# Mutating a minibinder against a MaoC domain dehydratase

The target was a MaoC domain protein dehydratase from Pseudomonadota, possibly one domain of a longer protein. Its site comprised a β-strand and neighboring helices and loops.

Target sequence: MKPGKTYEELEIGMSHENEHLVTEQDVMDFARVSGDFNPLHVDEEYAKTTVFGTRIAHGALTASFISAILGNDLPGPGAIFTEMNMRFKRPVKIGSKVLVRAEVSEKQDRLNRVTLAVKCSVDDKIVIQGEAKVMVPSSAKK

Starting binder: GREYLFIFTITKTVGLPRSDLEAFGAMFFAIVQRRYPEARAEVEWTQTGDEVTRVQKVFRERN

Backbone model:
Amino acid sequence: MKPGKTYEELEIGMSHENEHLVTEQDVMDFARVSGDFNPLHVDEEYAKTTVFGTRIAHGALTASFISAILGNDLPGPGAIFTEMNMRFKRPVKIGSKVLVRAEVSEKQDRLNRVTLAVKCSVDDKIVIQGEAKVMVPSSAKK
Amino acid sequence: GREYLFIFTITKTVGLPRSDLEAFGAMFFAIVQRRYPEARAEVEWTQTGDEVTRVQKVFRERN
Repeated sequence: MKPGKTYEELEIGMSHENEHLVTEQDVMDFARVSGDFNPLHVDEEYAKTTVFGTRIAHGALTASFISAILGNDLPGPGAIFTEMNMRFKRPVKIGSKVLVRAEVSEKQDRLNRVTLAVKCSVDDKIVIQGEAKVMVPSSAKK
Repeated sequence: GREYLFIFTITKTVGLPRSDLEAFGAMFFAIVQRRYPEARAEVEWTQTGDEVTRVQKVFRERN
């Protein structure tokens, strides 16, 4: 596994993007793991009667992609989440490609704390927008 | 007094079920508890118009 970036390696404006296809299997697996079997997510006949017209992914599944990009890519391994603020703006239908972007927006030297602006998008429309604050290991002696 | 270890705030602006927010919060709390077994959480729900917000504050007691 590639080590994550140290605090000193992070620069404001630094970003990473990745993409997740949300499959029916992903949603069913998340229902099993989380225990969330709300028919809006798992029962297409039920979901057809709703304003969404079809099953939608759990919001928490989509939000987990933000945890993944921060933990795997930017800053990557070693970062410790201290705060997350997320706004769910639009549902995600099964079959959607979710683009995830994280961008360093602020650094705070005293705590080795980094703020990243985060968002998830489908077809160029934001589905989740927010920020995360993480503590990042330093390469400097203390 | 209380030392806050993590604050998780999530807002939804569509009619998604609240269970999504509870499930994510529970998973995140479990991760914190592995590192800090004494951790506790308080949860507050608020609603303003079409928005529902869940704030989870994870803390430990310090005496």

All structures and outcomes were computed, with rankings reflecting predicted interface quality, and none was tested experimentally.

The 63-residue binder paired its first strand with target residues T82 to F88, while its helix lay against target F30, A60 and A63. Each mutant was built on and compared with the template, the best design so far. Residues belong to the binder unless assigned to the target.

## 1. A23D

A23D, in the helix, ranked about level with the start, which remained the template. Alanine had no stable contact, whereas aspartate reached target F30 and D36. Repulsion between the two aspartates may have offset the added packing.

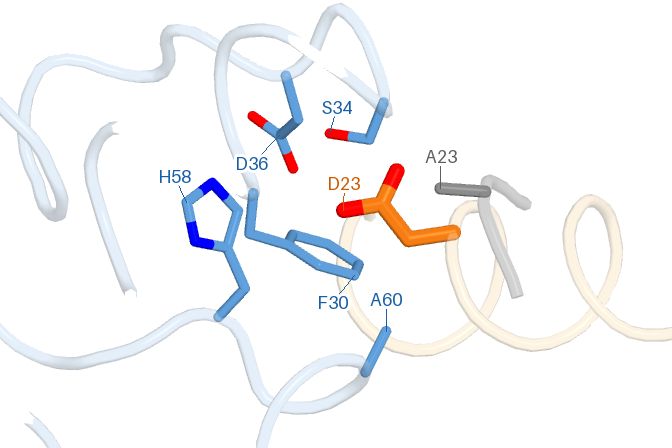
A23D near target F30 and D36, with the old side chain gray, the new one orange and target residues blue. Each close-up shows one of several predicted models, with close polar atoms joined by dashes; some don't hold up in repeat predictions, and the text doesn't count them.

## 2. V14I and D20P

Loop mutation V14I with helix mutation D20P came out behind in the prediction. V14 had lacked a steady partner, and D20 had sat near target D36. The mutant could not be placed reliably, so contacts offered no explanation, though proline can disturb a helix.

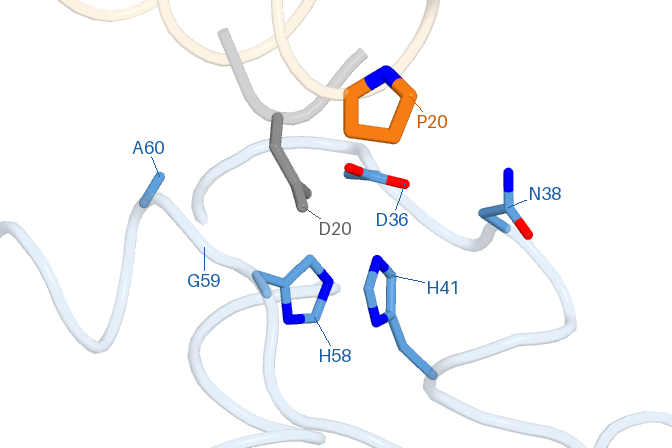
D20P beside target D36, H58 and G59.

## 3. I10L and A23D

Combining I10L in the first strand with A23D gave a better predicted binder and a new template. L10 kept isoleucine's contact with target F88 and added target M86. D23 lay against target D36, and loop residue L16 gained target F52, F88 and K89. Since A23D alone had changed little, leucine's fit between two hydrophobic side chains probably made the difference.

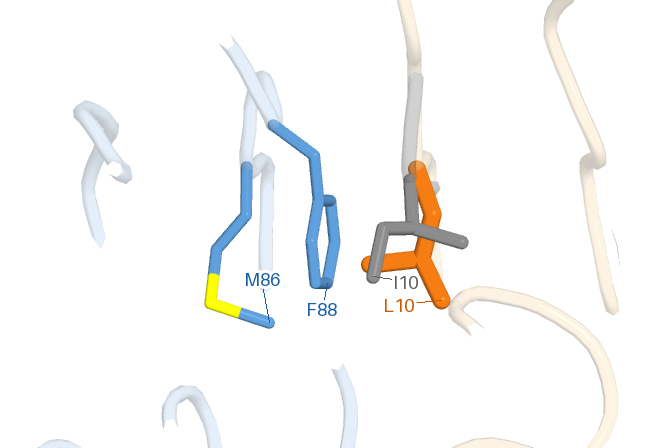
I10L with target M86 and F88.

## 4. F8L and D20L

The mutant carrying F8L in the first strand and D20L ranked lower. Either residue at position 8 touched target M84. L20 still met target F88, but could not replace the hydrogen bond that D20 made to the target G59 backbone in this template. The bond from S19 to target D36 also vanished, along with some packing by P17 and F24. Lost polar anchoring was a plausible cause, although neither mutation was isolated.

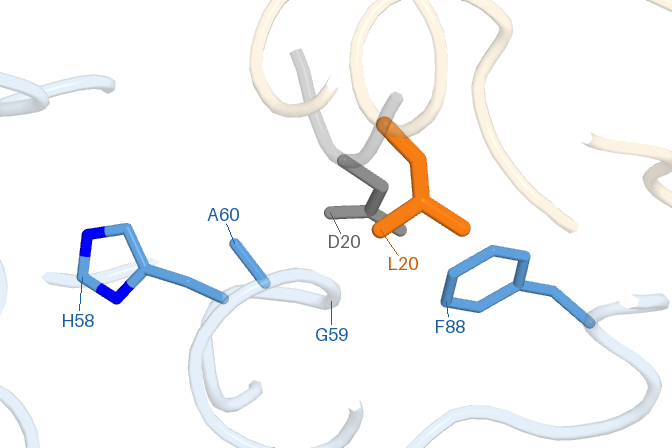
D20L near target G59 and F88.

## 5. F28M

F28M, in the helix, came out ahead in the prediction and was carried forward. Phenylalanine had only grazed target F81, while methionine settled against it. A flexible hydrophobic chain apparently suited this space better than a rigid ring.

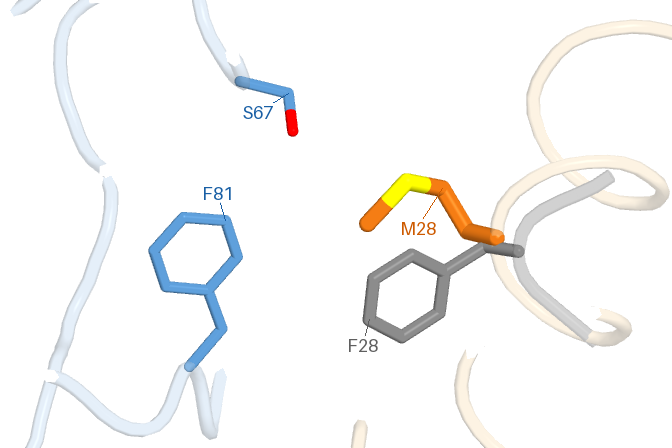
F28M beside target S67 and F81.

## 6. G15P and S19Q

G15P in the loop and S19Q in the helix left the ranking essentially unchanged and were not kept. Proline rested on target V51 and F52, where glycine had made little contact, but glutamine gave up serine's hydrogen bond to target D36. Gain and loss may have cancelled.

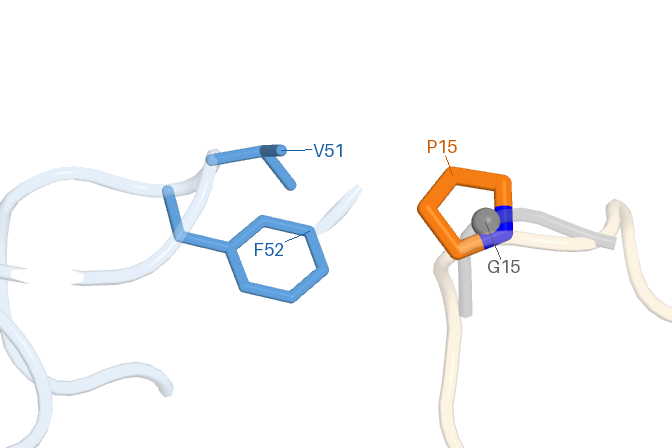
G15P with target V51 and F52.

## 7. F24M and M28A

With helix mutations F24M and M28A, the design was expected to be a weaker binder. M24 retained target A60, A63 and M86 but lost target M84, and alanine no longer reached target F81. L10 and L16 also shed contacts. Thinner hydrophobic packing, from either mutation or both, was the likely cost.

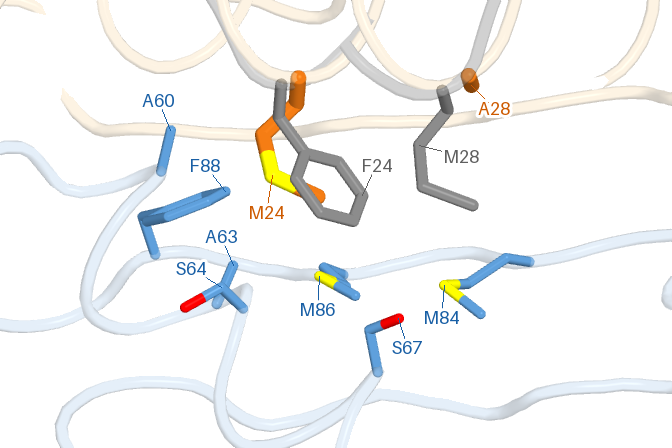
F24M and M28A among target A60, A63, M84 and M86.

## 8. K12R and D23E

K12R in the first strand, together with D23E, made a poorer predicted binder. Both preserved charge: arginine brushed target F88 as lysine had, and glutamate stayed against target D36. Elsewhere, F24 lost target M86 while T9 and M28 gained contacts. These shifts did not clearly explain the drop.

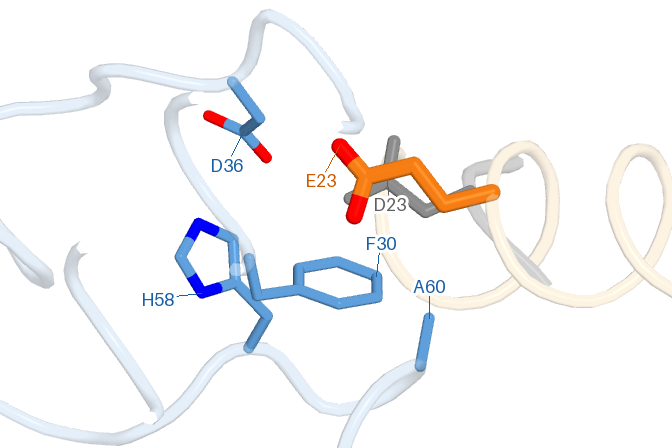
D23E near target F30 and D36.

## 9. F6L and D23I

Pairing F6L in the first strand with D23I lowered the ranking. L6 held target F81, T82 and E83 but lost target M84. Isoleucine removed the like-charge pairing with target D36 and added packing on target F30, S34 and A60, while D20 left target F88 and approached target D36. Extra contacts at position 23 thus did not ensure a better design.

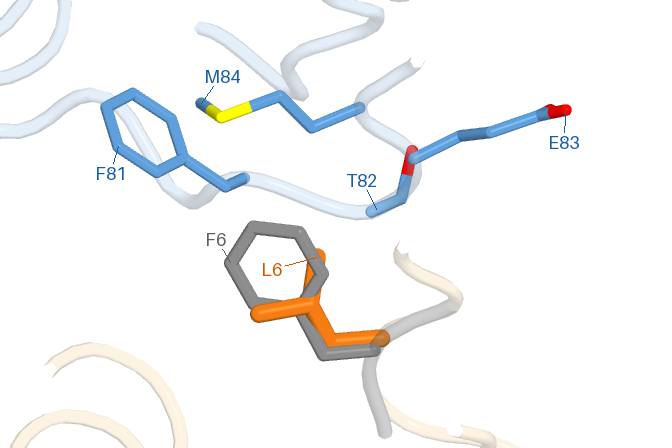
F6L alongside target F81 to M84.

## 10. M27S

The helix mutant M27S ranked about the same as the template and was set aside. Serine lost methionine's contact with target F30, suggesting that this packing contributed little. Nearby, M28 gained target M84 as F24 lost target M86.

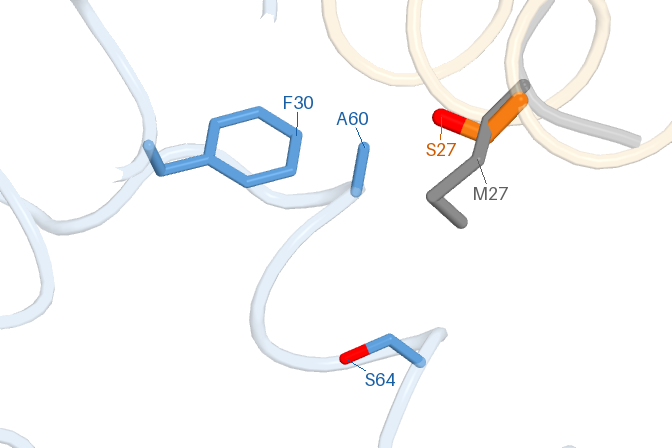
M27S near target F30, A60 and S64.

## 11. F6L and D23N

F6L with D23N came out far behind in the prediction. L6 again missed target M84, and D20 again left target F88. Asparagine replaced the like-charge pairing with a hydrogen bond to target D36, a seemingly favorable exchange, so the contacts did not account for so large a fall.

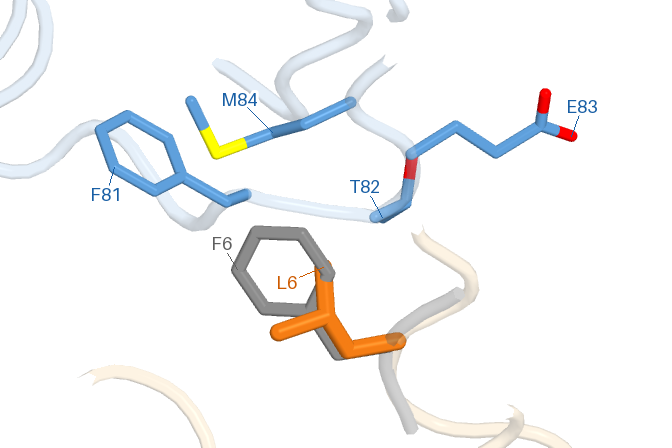
F6L with target F81, T82, E83 and M84.

## 12. F24M and E51N

F24M plus E51N, in the third strand, produced a much poorer predicted binder. Methionine again failed to touch target M84, and neutral asparagine lost glutamate's salt bridge to target R87. Both packing and charge pairing may have mattered, but their shares could not be separated.

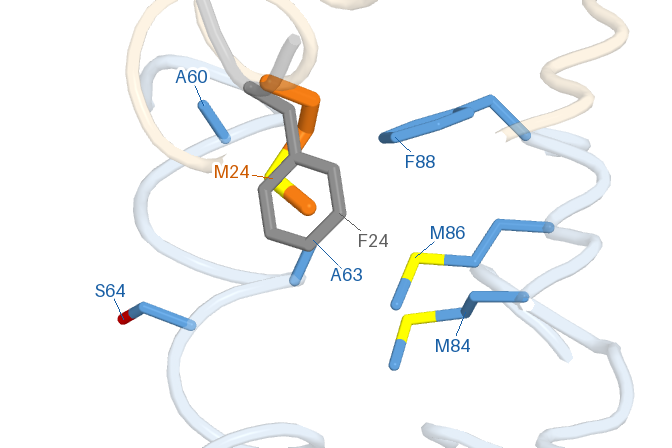
F24M among target A60, A63, M84 and M86.

## 13. K12M and E51Q

The K12M and E51Q mutant ranked lower. Position 12 still only skimmed target F88, while glutamine, similar to glutamate in size but uncharged, lost the link to target R87. That missing salt bridge, shared with the previous mutant, was the likelier cause.

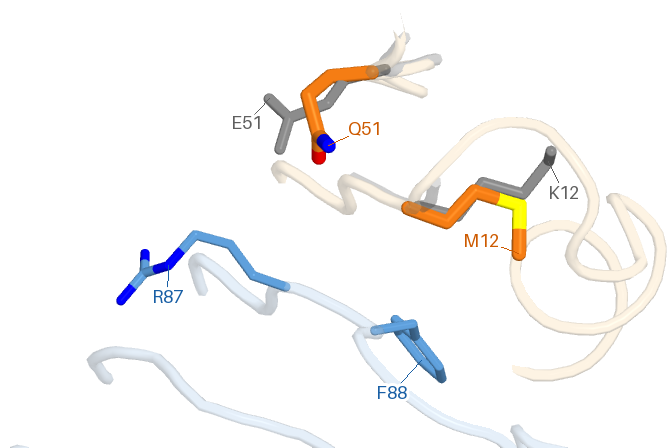
K12M and E51Q with target R87 and F88.

## 14. D20T and D23K

Introducing D20T and D23K into the helix gave a design expected to be a much weaker binder. Threonine kept the packing on target G59 and F88 but not the backbone hydrogen bond. Lysine touched target D36 without forming a salt bridge, and S19 lost its bond to that residue. Opposite charge apparently could not make up for the lost hydrogen bonds.

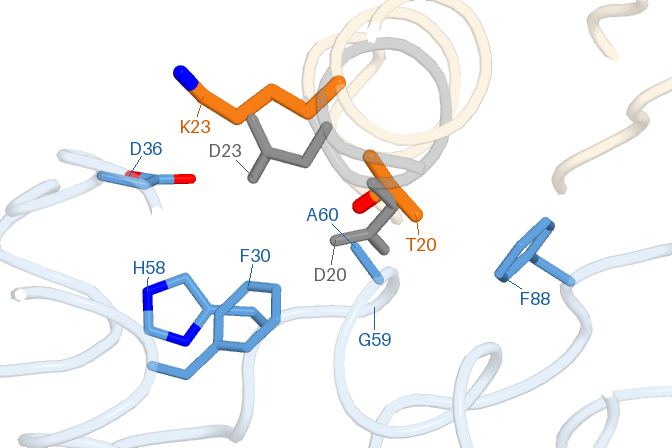
D20T and D23K near target D36, G59 and F88.

## 15. I7T and K12I

I7T and K12I, both in the first strand, roughly tied with the template, which was retained. T7 preserved the backbone hydrogen bonds to target T82 and M84, plausibly because these do not involve the side chain and threonine also suits strands. I12 made fuller contact with target F88 than lysine had, but L16 lost its own.

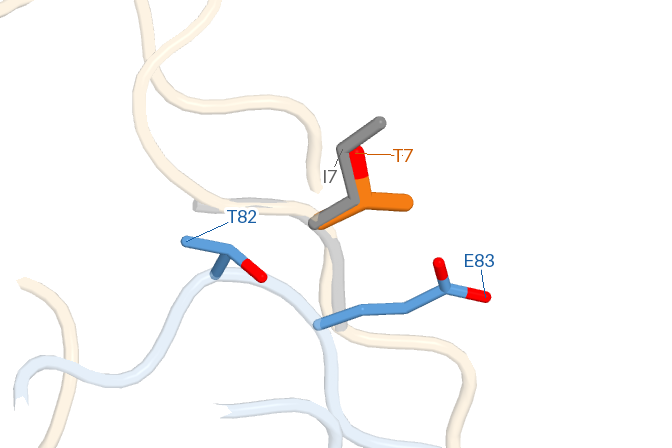
I7T beside target T82 and E83.

## 16. F6L

F6L alone made no clear difference to the ranking and was not adopted. Leucine kept target F81, T82 and E83, and the lost contact with target M84 seemed dispensable. This pointed to D23I and D23N as the liabilities in mutants 9 and 11, at least alongside L6.

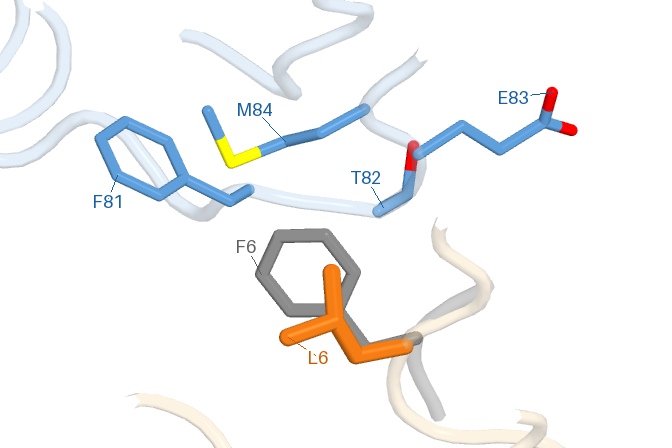
F6L next to target residues F81 through M84.

## 17. F8L and I31R

F8L with the helix mutation I31R ranked higher and became the template. L8 nestled against target M84, which F8 had scarcely reached in the preceding template. R31 met target F81, where isoleucine had no lasting contact, and arginine's long chain and flat charged end can suit an aromatic ring. Either mutation could have helped, and the result cast further suspicion on D20L in mutant 4.

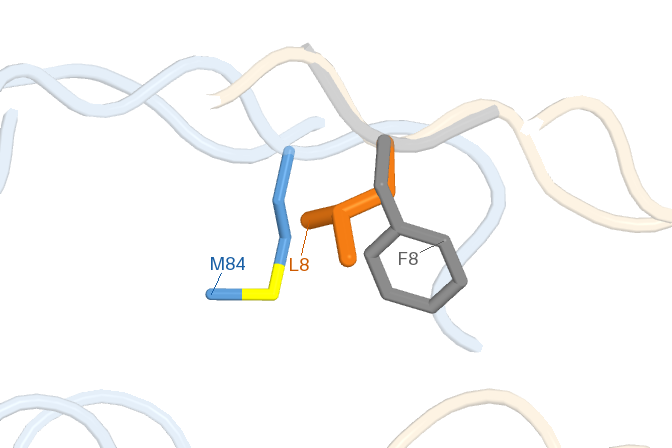
F8L beside target M84.

## The resulting design

Mutant 17 was the best overall and ranked far above the start, carrying F8L, I10L, A23D, F28M and I31R.

Final sequence: GREYLFILTLTKTVGLPRSDLEDFGAMMFARVQRRYPEARAEVEWTQTGDEVTRVQKVFRERN

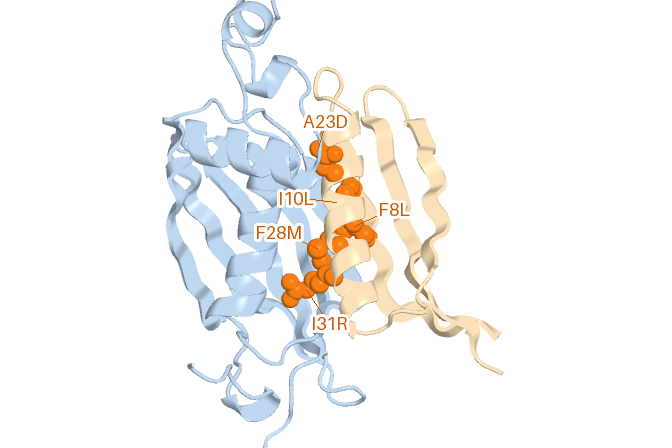
The final complex, with the target pale blue, the binder pale orange and side chains differing from the start as orange spheres.

## What this target wants

The predictions favored a binder whose positions 7, 9 and 11 paired backbone to backbone with the target strand, flanked by hydrophobic side chains fitted to target F81, M84, M86 and F88. Leucine at 10 and methionine at 28 had the clearest support, while L8 and R31 succeeded as a pair. Phenylalanine appeared preferable to methionine at 24, though it was never changed alone.

Among polar residues, the predictions favored D20 for its bond to the target G59 backbone, E51 for its salt bridge to target R87, and D23 despite the nearby negative charge of target D36. Every mutant replacing one of these ranked lower, always with a second mutation present, so such replacements looked best avoided. Leucine at 6, threonine at 7 and serine at 27 were tolerated without a predicted gain.